# Side-chain replacements in a minibinder against an Hpt domain-containing protein

The target is an Hpt domain-containing protein from Desulfovibrionaceae, possibly a single domain of it. Its site is largely helical, with a hydrophobic patch beside a glycine-rich stretch and charged residues around the edges. Structures and binding outcomes here are all computed by a prediction model rather than measured.

Target sequence: MKMDKIIEIIDGDLAPIIPRFMDNSKRELEAMLQALEAGEYETLSRLGHNTKGAGFGYGFMGMGEIGRTIEQSAKENDEQACRTAADELRHYLECVEVQYQK

Starting minibinder, 87 residues: MKEKFDMRPELFERMVRRAEEGGISEPEFRKAFISDVVIVADVVGDENVAKIFKELFSEEELRQGLEDAERRGDEEKAETLRAILSN

Predicted structure:
């Protein structure tokens, strides 16, 4: 039984690009985890900034908010906050369901 | 036939408005979308991505994106942008 769903309402005209965008987002999460393991907070902040912008622009509002958190936490060099937010992004990407608006 | 992706100006404007609701300025989003050029090229092909990006962005914006890609060593993105600018 699923406890909660993450549902994003996405512009239907974007449908052809969404699968490729989501694949890219998963690769970006892996890059974030590598940067975090290496203590490269400037890189992590840049990746968070990119996720923030892309998330909001493509309509993945939850992704945008998590990206904002990653960017800010990385600017503070807050390892635990960064790890918590990266785990939130992983959960989001695993659980998000897209519904297209015509 | 594959479904064609058509990034018309109206769709791009809707994306910009969505980004602004999240606190992302239009200039910031325009740079971020140029940074997605490889994603778009994978979907629409090299000819169509050039048409789309030349319609949406100025040559100066595209050259700035190329410079950024070169600075970061992102060769796939840089090569894609060079091809667009050569078209």
């Amino acid at each position: 039984m699923k406890m909660d769903k993450i549902i994003e309402i996405i512009d239907g005209d974007l449908a052809p690009i969404i699968p490729r965008f989501m694949d890219n987002s998963k690769r970006e999460l892996e890059a974030m985890l590598q940067a975090l393991e290496a203590g490269e907070y400037e890189t992590l902040s840049r990746l968070g900034h990119n996720t923030k912008g892309a998330g909001f622009g493509y309509g993945f509002m939850g992704m945008g908010e998590i990206g904002r958190t990653i960017e800010q936490s990385a600017k503070e060099n807050d390892e635990q906050a960064c790890r918590t937010a990266a785990d939130e992004l992983r959960h989001y990407l695993e659980c998000v369901e897209v519904q297209y608006q015509k | 036939m594959k479904e064609k992706f058509d990034m018309r100006p109206e769709l791009f404007e809707r994306m910009v408005r969505r980004a602004e609701e999240g606190g992302i300025s239009e200039p910031e989003f325009r740079k971020a979308f140029i940074s997605d050029v490889v994603i778009v090229a994978d979907v629409v092909g090299d000819e169509n991505v050039a048409k789309i990006f030349k319609e949406l962005f100025s040559e100066e914006e595209l050259r700035q994106g190329l410079e950024d890609a070169e600075r970061r060593g992102d060769e796939e993105k840089a090569e894609t942008l060079r091809a667009i600018l050569s078209n």

Initially, binder helix 1 lies against target Asp13, Leu14, Gly57 and Tyr58, while helix 2 reaches Pro16, Ile17, Arg20, Asn24, Gly57 and Tyr58. Each mutant is made from, and compared with, the best design so far, called the incumbent.

(1) F29S/V43I comes out far behind the starting design in the prediction. Binder Phe29, in helix 2, rests on target Gly57, whereas serine makes no lasting contact. Further along that helix, Ile43 meets target Pro16, Ile17 and Arg20 just as valine does. Glycine leaves backbone exposed for a ring to cover, so removing the ring is the likelier cause, although the replacements are not tested separately. The starting design remains the incumbent.

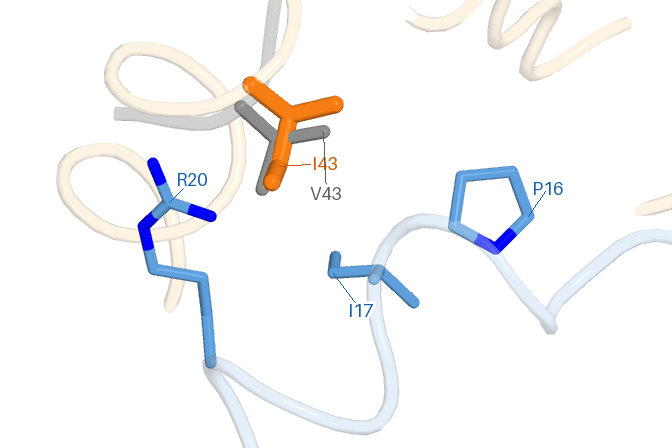
Binder replacement V43I beside target Pro16, Ile17 and Arg20, with the old side chain gray, the new one orange and target residues blue. Here and below, any dashes link polar atoms that lie close in one sampled model; the description keeps to bonds found in a majority of the models.

(2) With F5L/D36H/R72N, predicted affinity increases. In binder helix 2, His36 preserves the aspartate's hydrogen bond to target Tyr58 and adds packing against that ring and Phe21. In helix 4, Asn72 removes a positive charge from beside target Arg46. Loop residue Leu5 keeps target Pro16 and Ile17 but gives up Leu14, and binder Glu28 gains a hydrogen bond to target His49. Better aromatic packing and reduced repulsion may both contribute. All three replacements are carried forward.

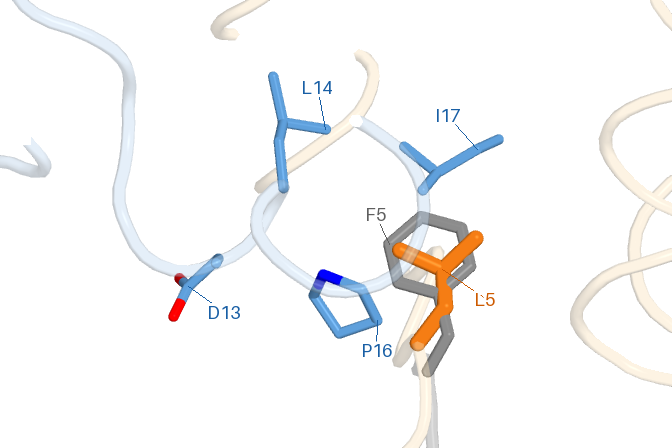
Binder F5L with target Asp13, Leu14, Pro16 and Ile17.

(3) Computed binding goes down for R18M/H36F. Met18, in binder helix 1, settles against target Gly57, which arginine only grazes. Binder Phe36 retains target Phe21 and reaches Asn24 and Ala54, but loses both the packing and the hydrogen bond with Tyr58. This suggests that histidine's polar ring offers something a purely hydrophobic ring cannot, though Met18 may share responsibility. The incumbent stays.

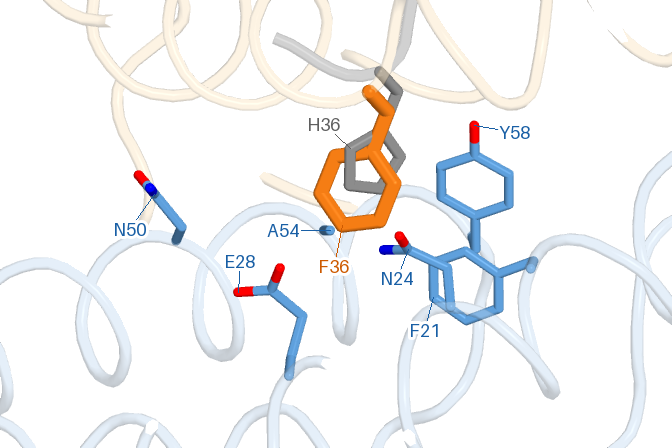
Binder H36F among target residues including Phe21, Asn24, Ala54 and Tyr58.

(4) E3D/L5V/I39M sharply decreases predicted affinity. In the binder's opening loop, Asp3 is as marginal to target Pro16 as glutamate is, and the shorter Val5 holds Pro16 but loses Ile17. In helix 2, Met39 keeps target Ile17 and Arg20 while exchanging Asn24 for Phe21 and Tyr58. Poorer coverage of Ile17, or the cost of ordering a flexible methionine, could outweigh those new contacts. Nothing is kept.

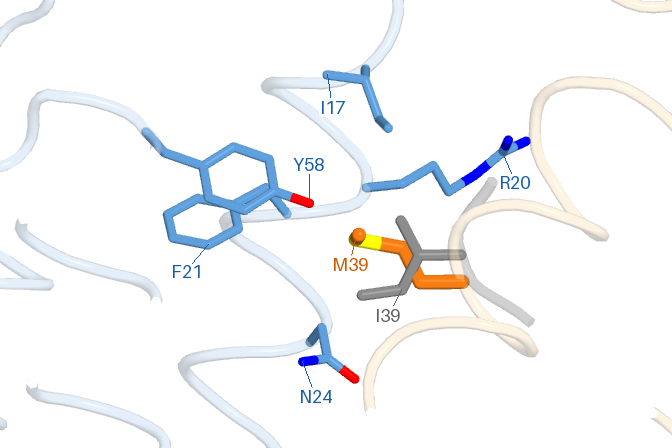
Binder I39M with target Ile17, Arg20, Phe21, Asn24 and Tyr58.

(5) E3V/R18S is about level with the incumbent in the prediction. Both original side chains only skim the target. Binder Val3 now lies against target Pro16, and binder Ser18 contacts target Gly57 and hydrogen-bonds to the Phe56 backbone. These apparently peripheral contacts bring no net benefit, perhaps because an exposed hydrogen bond merely replaces one to water. The incumbent is unchanged.

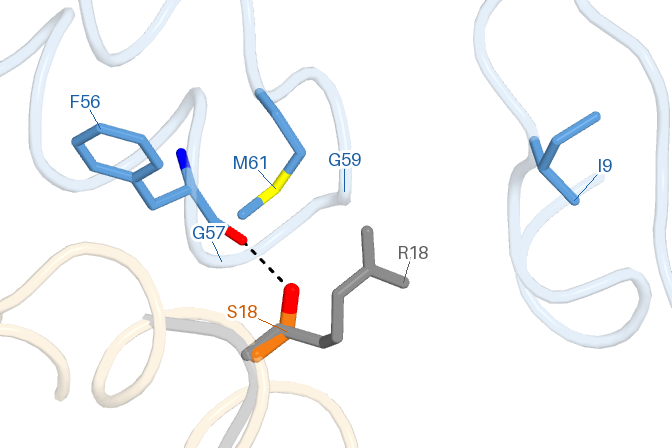
Binder R18S near target Ile9, Phe56, Gly57, Gly59 and Met61.

(6) For L11M/A19V, both in binder helix 1, computed binding goes down steeply. Met11 touches target Asp13 and Leu14 as leucine does, and Val19 makes firmer contact with target Phe56 than alanine. Binder Arg18 gains a hydrogen bond to the target Gly57 backbone, but binder Arg8 loses its salt bridge to target Asp13, and binder Glu28 its hydrogen bond to target His49. The reshaped side chains may shift how the helix sits. Neither is retained.

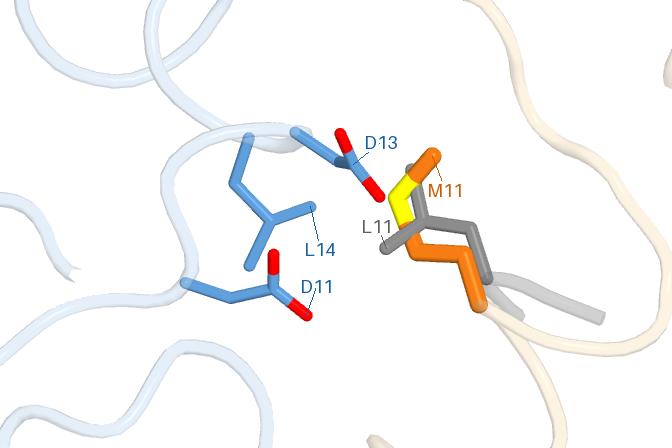
Binder L11M beside target Asp11, Asp13 and Leu14.

(7) L5D/R18I falls far behind in the prediction. Binder Asp5 abandons target Pro16 and Ile17, while binder Ile18 stays at the fringe, like arginine. The links from binder Arg8 to target Asp13 and from binder Glu28 to target His49 again disappear. A carboxylate is costly to bury against nonpolar side chains, making position 5 the more plausible source of the loss. The incumbent stands.

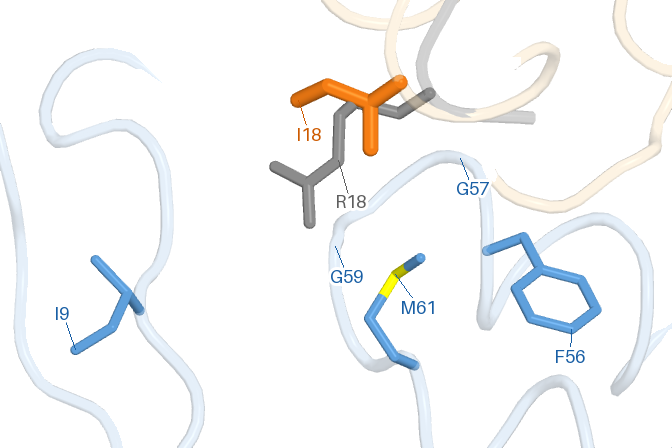
Binder R18I near target Ile9, Phe56, Gly57, Gly59 and Met61.

(8) Predicted affinity decreases greatly with M7Q/M15L/I24L. Binder loop residue 7 loses a faint contact with target Leu14. In helix 1, Leu15 keeps target Leu14 and Tyr58 but lacks methionine's contact with Gly57, and in the next loop Leu24 keeps target Lys52 and Gly53 but loses Phe56. Binder Leu5 also leaves target Pro16, and the hydrogen bond to target His49 breaks. The longer, unbranched methionine may fit the glycine-rich surface better, but its effect is not isolated. The mutant is discarded.

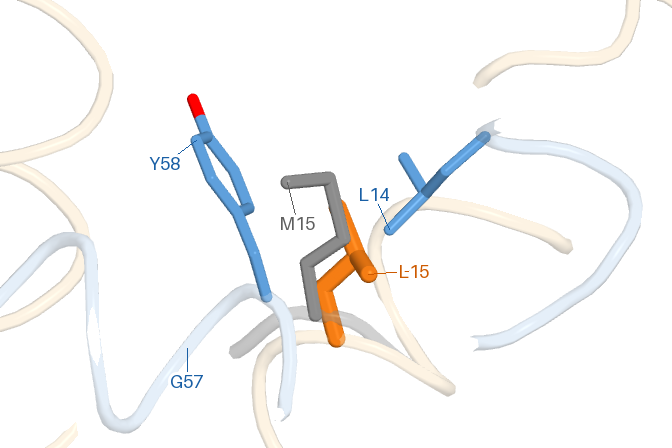
Binder M15L with target Leu14, Gly57 and Tyr58.

(9) R8L/L11V/F29Y brings a large drop in computed binding. Leucine at binder loop position 8 cannot form arginine's salt bridge with target Asp13, though the smaller Val11 still meets target Asp13 and Leu14. Binder Tyr29 touches target Gly53 as well as Gly57, while binder His36 loses its packing against target Tyr58. The missing charge pair and disturbed ring packing are both plausible causes. The incumbent is kept.

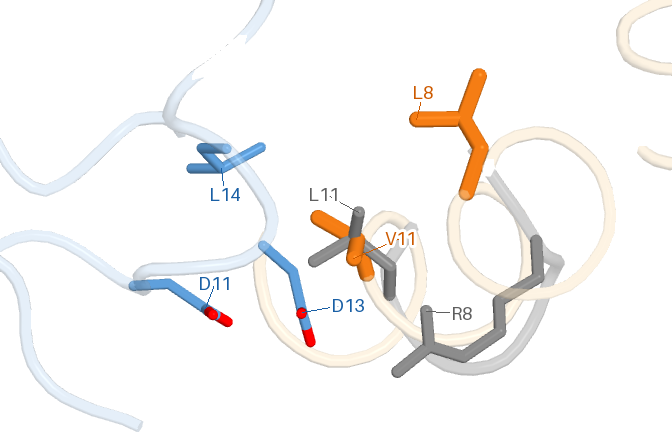
Binder R8L/L11V beside target Asp11, Asp13 and Leu14.

(10) E3I/L5V/V40F comes out far behind the incumbent in the prediction. Binder Ile3 and, in helix 2, Phe40 turn glancing contacts into packing against target Pro16 and Ile17, respectively. However, binder Val5 again loses target Ile17, and the hydrogen bond to target His49 goes. Both Val5 mutants fare poorly, which suggests that leucine's reach matters, although the bulky Phe40 could also disturb the fit. None of these is carried forward.

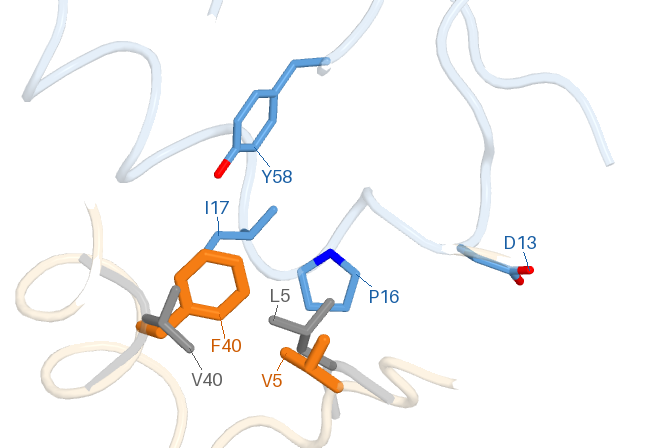
Binder L5V/V40F with target Asp13, Pro16, Ile17 and Tyr58.

(11) With E28I/F33Y, both in binder helix 2, predicted affinity decreases sharply. Ile28 still lies against target His49 but cannot supply glutamate's hydrogen bond. Tyr33 only brushes target Tyr58, against which phenylalanine packs, so the added hydroxyl may be hard to accommodate. Either loss could explain the result, and the incumbent remains.

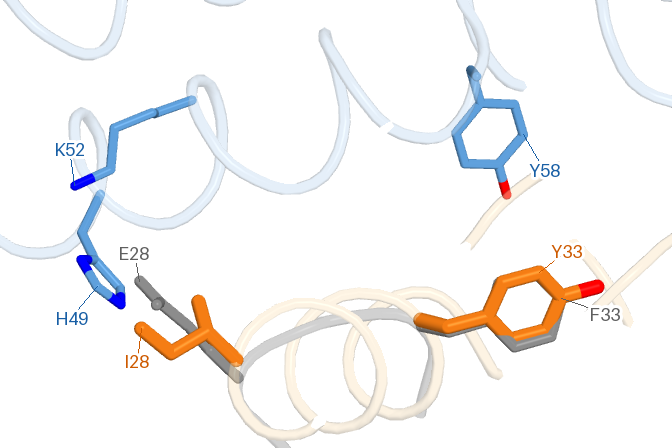
Binder E28I/F33Y with target His49, Lys52 and Tyr58.

(12) Computed binding goes up with A32I/D74E. Ala32, in binder helix 2, has no stable partner, whereas isoleucine reaches target Asn50, Gly53 and Ala54. Binder loop residue 74 makes no consistent contact in either form, and binder Ile24 loses target Phe56. The gain probably comes from a larger hydrophobic side chain filling space over small target residues, though Glu74 is not tested alone. This mutant becomes the incumbent.

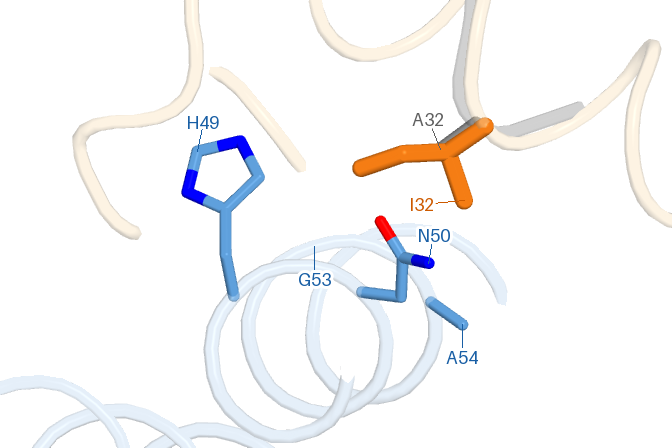
Binder A32I with target His49, Asn50, Gly53 and Ala54.

(13) E3Q/I24V/L62I leaves predicted affinity essentially unchanged. Binder Gln3 contacts target Pro16 more fully than glutamate, and binder Val24 preserves isoleucine's contacts with target Lys52 and Gly53. Position 62, in helix 4, stays out of the interface. Isoleucine's extra carbon at position 24 thus seems dispensable here. The incumbent is retained.

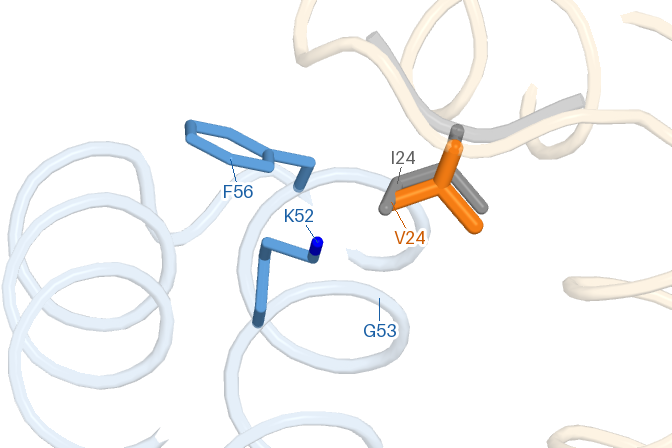
Binder I24V beside target Lys52, Gly53 and Phe56.

(14) K4H/N87Q makes little difference to computed binding. Binder loop residue 4 only grazes target Pro16 as either lysine or histidine, and the binder's terminal residue 87 has no persistent partner before or after. A neutral result is consistent with such marginal positions, and neither replacement is adopted.

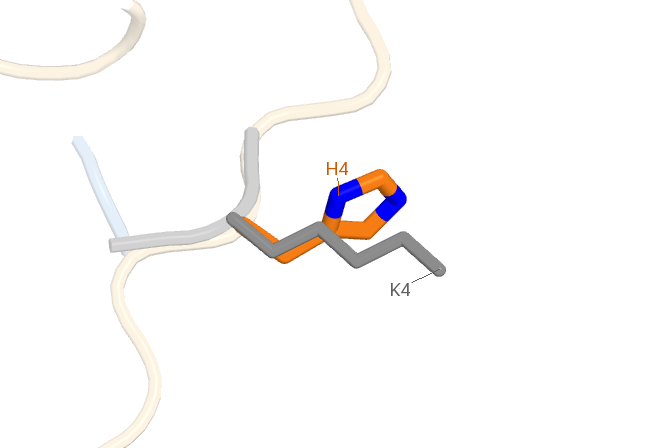
Binder K4H, with no target residue close enough to be drawn.

(15) For L11W/R14F/G22D, all in binder helix 1, predicted affinity decreases greatly. Trp11 keeps target Leu14 but loses Asp13. Phe14 rests against target Asp11 in place of arginine's salt bridges to Asp11 and Asp13, and binder Arg8 loses its bridge too. Asp22 touches target Phe56, but forfeits glycine's backbone hydrogen bond to target Arg68 and puts negative charge near target Glu65. Poorer charge complementarity at both ends of the helix is a likely explanation. The incumbent stays.

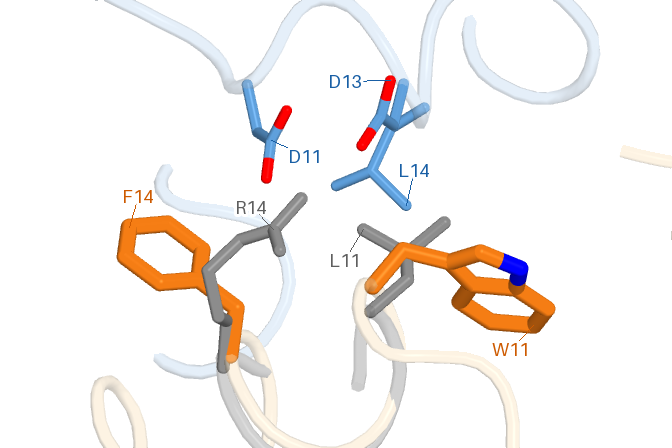
Binder L11W/R14F beside target Asp11, Asp13 and Leu14.

(16) R18N/I24V/V49A roughly ties with the incumbent in the prediction. Binder Asn18 replaces arginine's faint contacts with packing against target Gly57 and a hydrogen bond to its backbone. Binder Val24 again keeps target Lys52 and Gly53, and position 49, in binder helix 3, remains outside the interface. As with serine, a new hydrogen bond from position 18 appears to add little. The replacements are not kept.

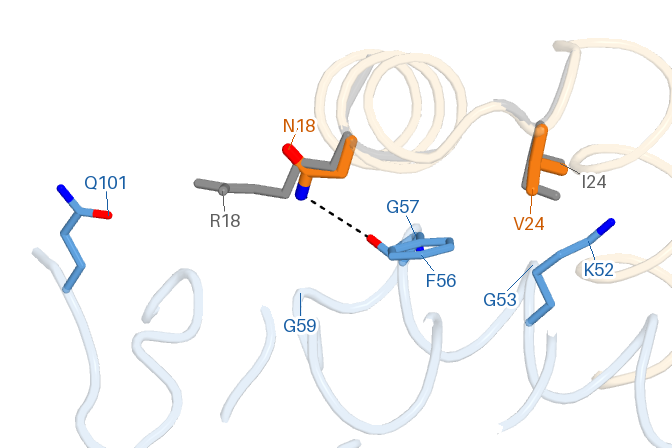
Binder R18N/I24V with target residues including Lys52, Gly53, Phe56 and Gly57.

The best design overall is mutant 12, which differs from the start by F5L/A32I/D36H/R72N/D74E. It comes out ahead of the starting design in the prediction, and its interface is modelled with confidence.

Final sequence: MKEKLDMRPELFERMVRRAEEGGISEPEFRKIFISHVVIVADVVGDENVAKIFKELFSEEELRQGLEDAERNGEEEKAETLRAILSN

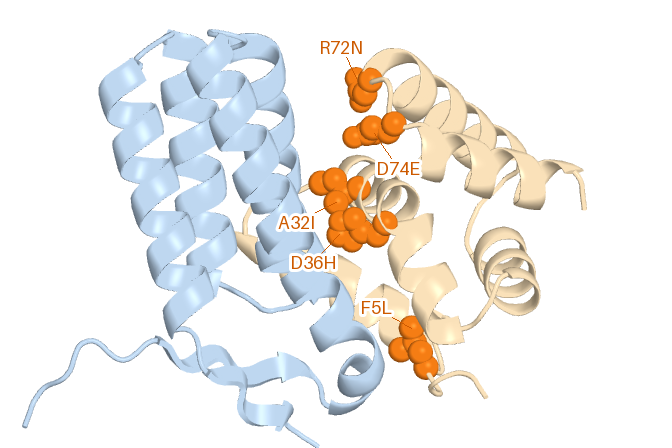
The whole final complex, with the target pale blue, the binder pale orange and side chains that differ from the start as orange spheres.

The predictions favor closely fitted hydrophobic coverage of two target surfaces, although individual roles are inferred from grouped replacements. Target Leu14, Pro16 and Ile17 are covered by binder Leu5, Leu11, Met15, Ile39, Val40 and Val43. The small target residues Gly53, Ala54 and Gly57 suit side chains large enough to reach them, supplied by binder Met15, Phe29, Ile32 and isoleucine or valine at position 24. Target Tyr58 is best met by binder Phe33 and by His36, a ring that both packs and hydrogen-bonds.

At the edges, the predictions favor binder Arg8 and Arg14 facing the acidic patch of target Asp11 and Asp13, binder Gly22 with its backbone bonded to target Arg68, and a neutral polar residue such as binder Asn72 beside target Arg46. Extra contacts from binder positions 3 and 18 bring no evident computed gain. Changes to avoid, on these predictions, include shortening or charging binder Leu5, reshaping Leu11 or Met15, removing the Phe29 ring, adding hydroxyls to Phe29 or Phe33, trading salt bridges or hydrogen bonds for nonpolar contact, and placing like charges near target Arg46 or Glu65.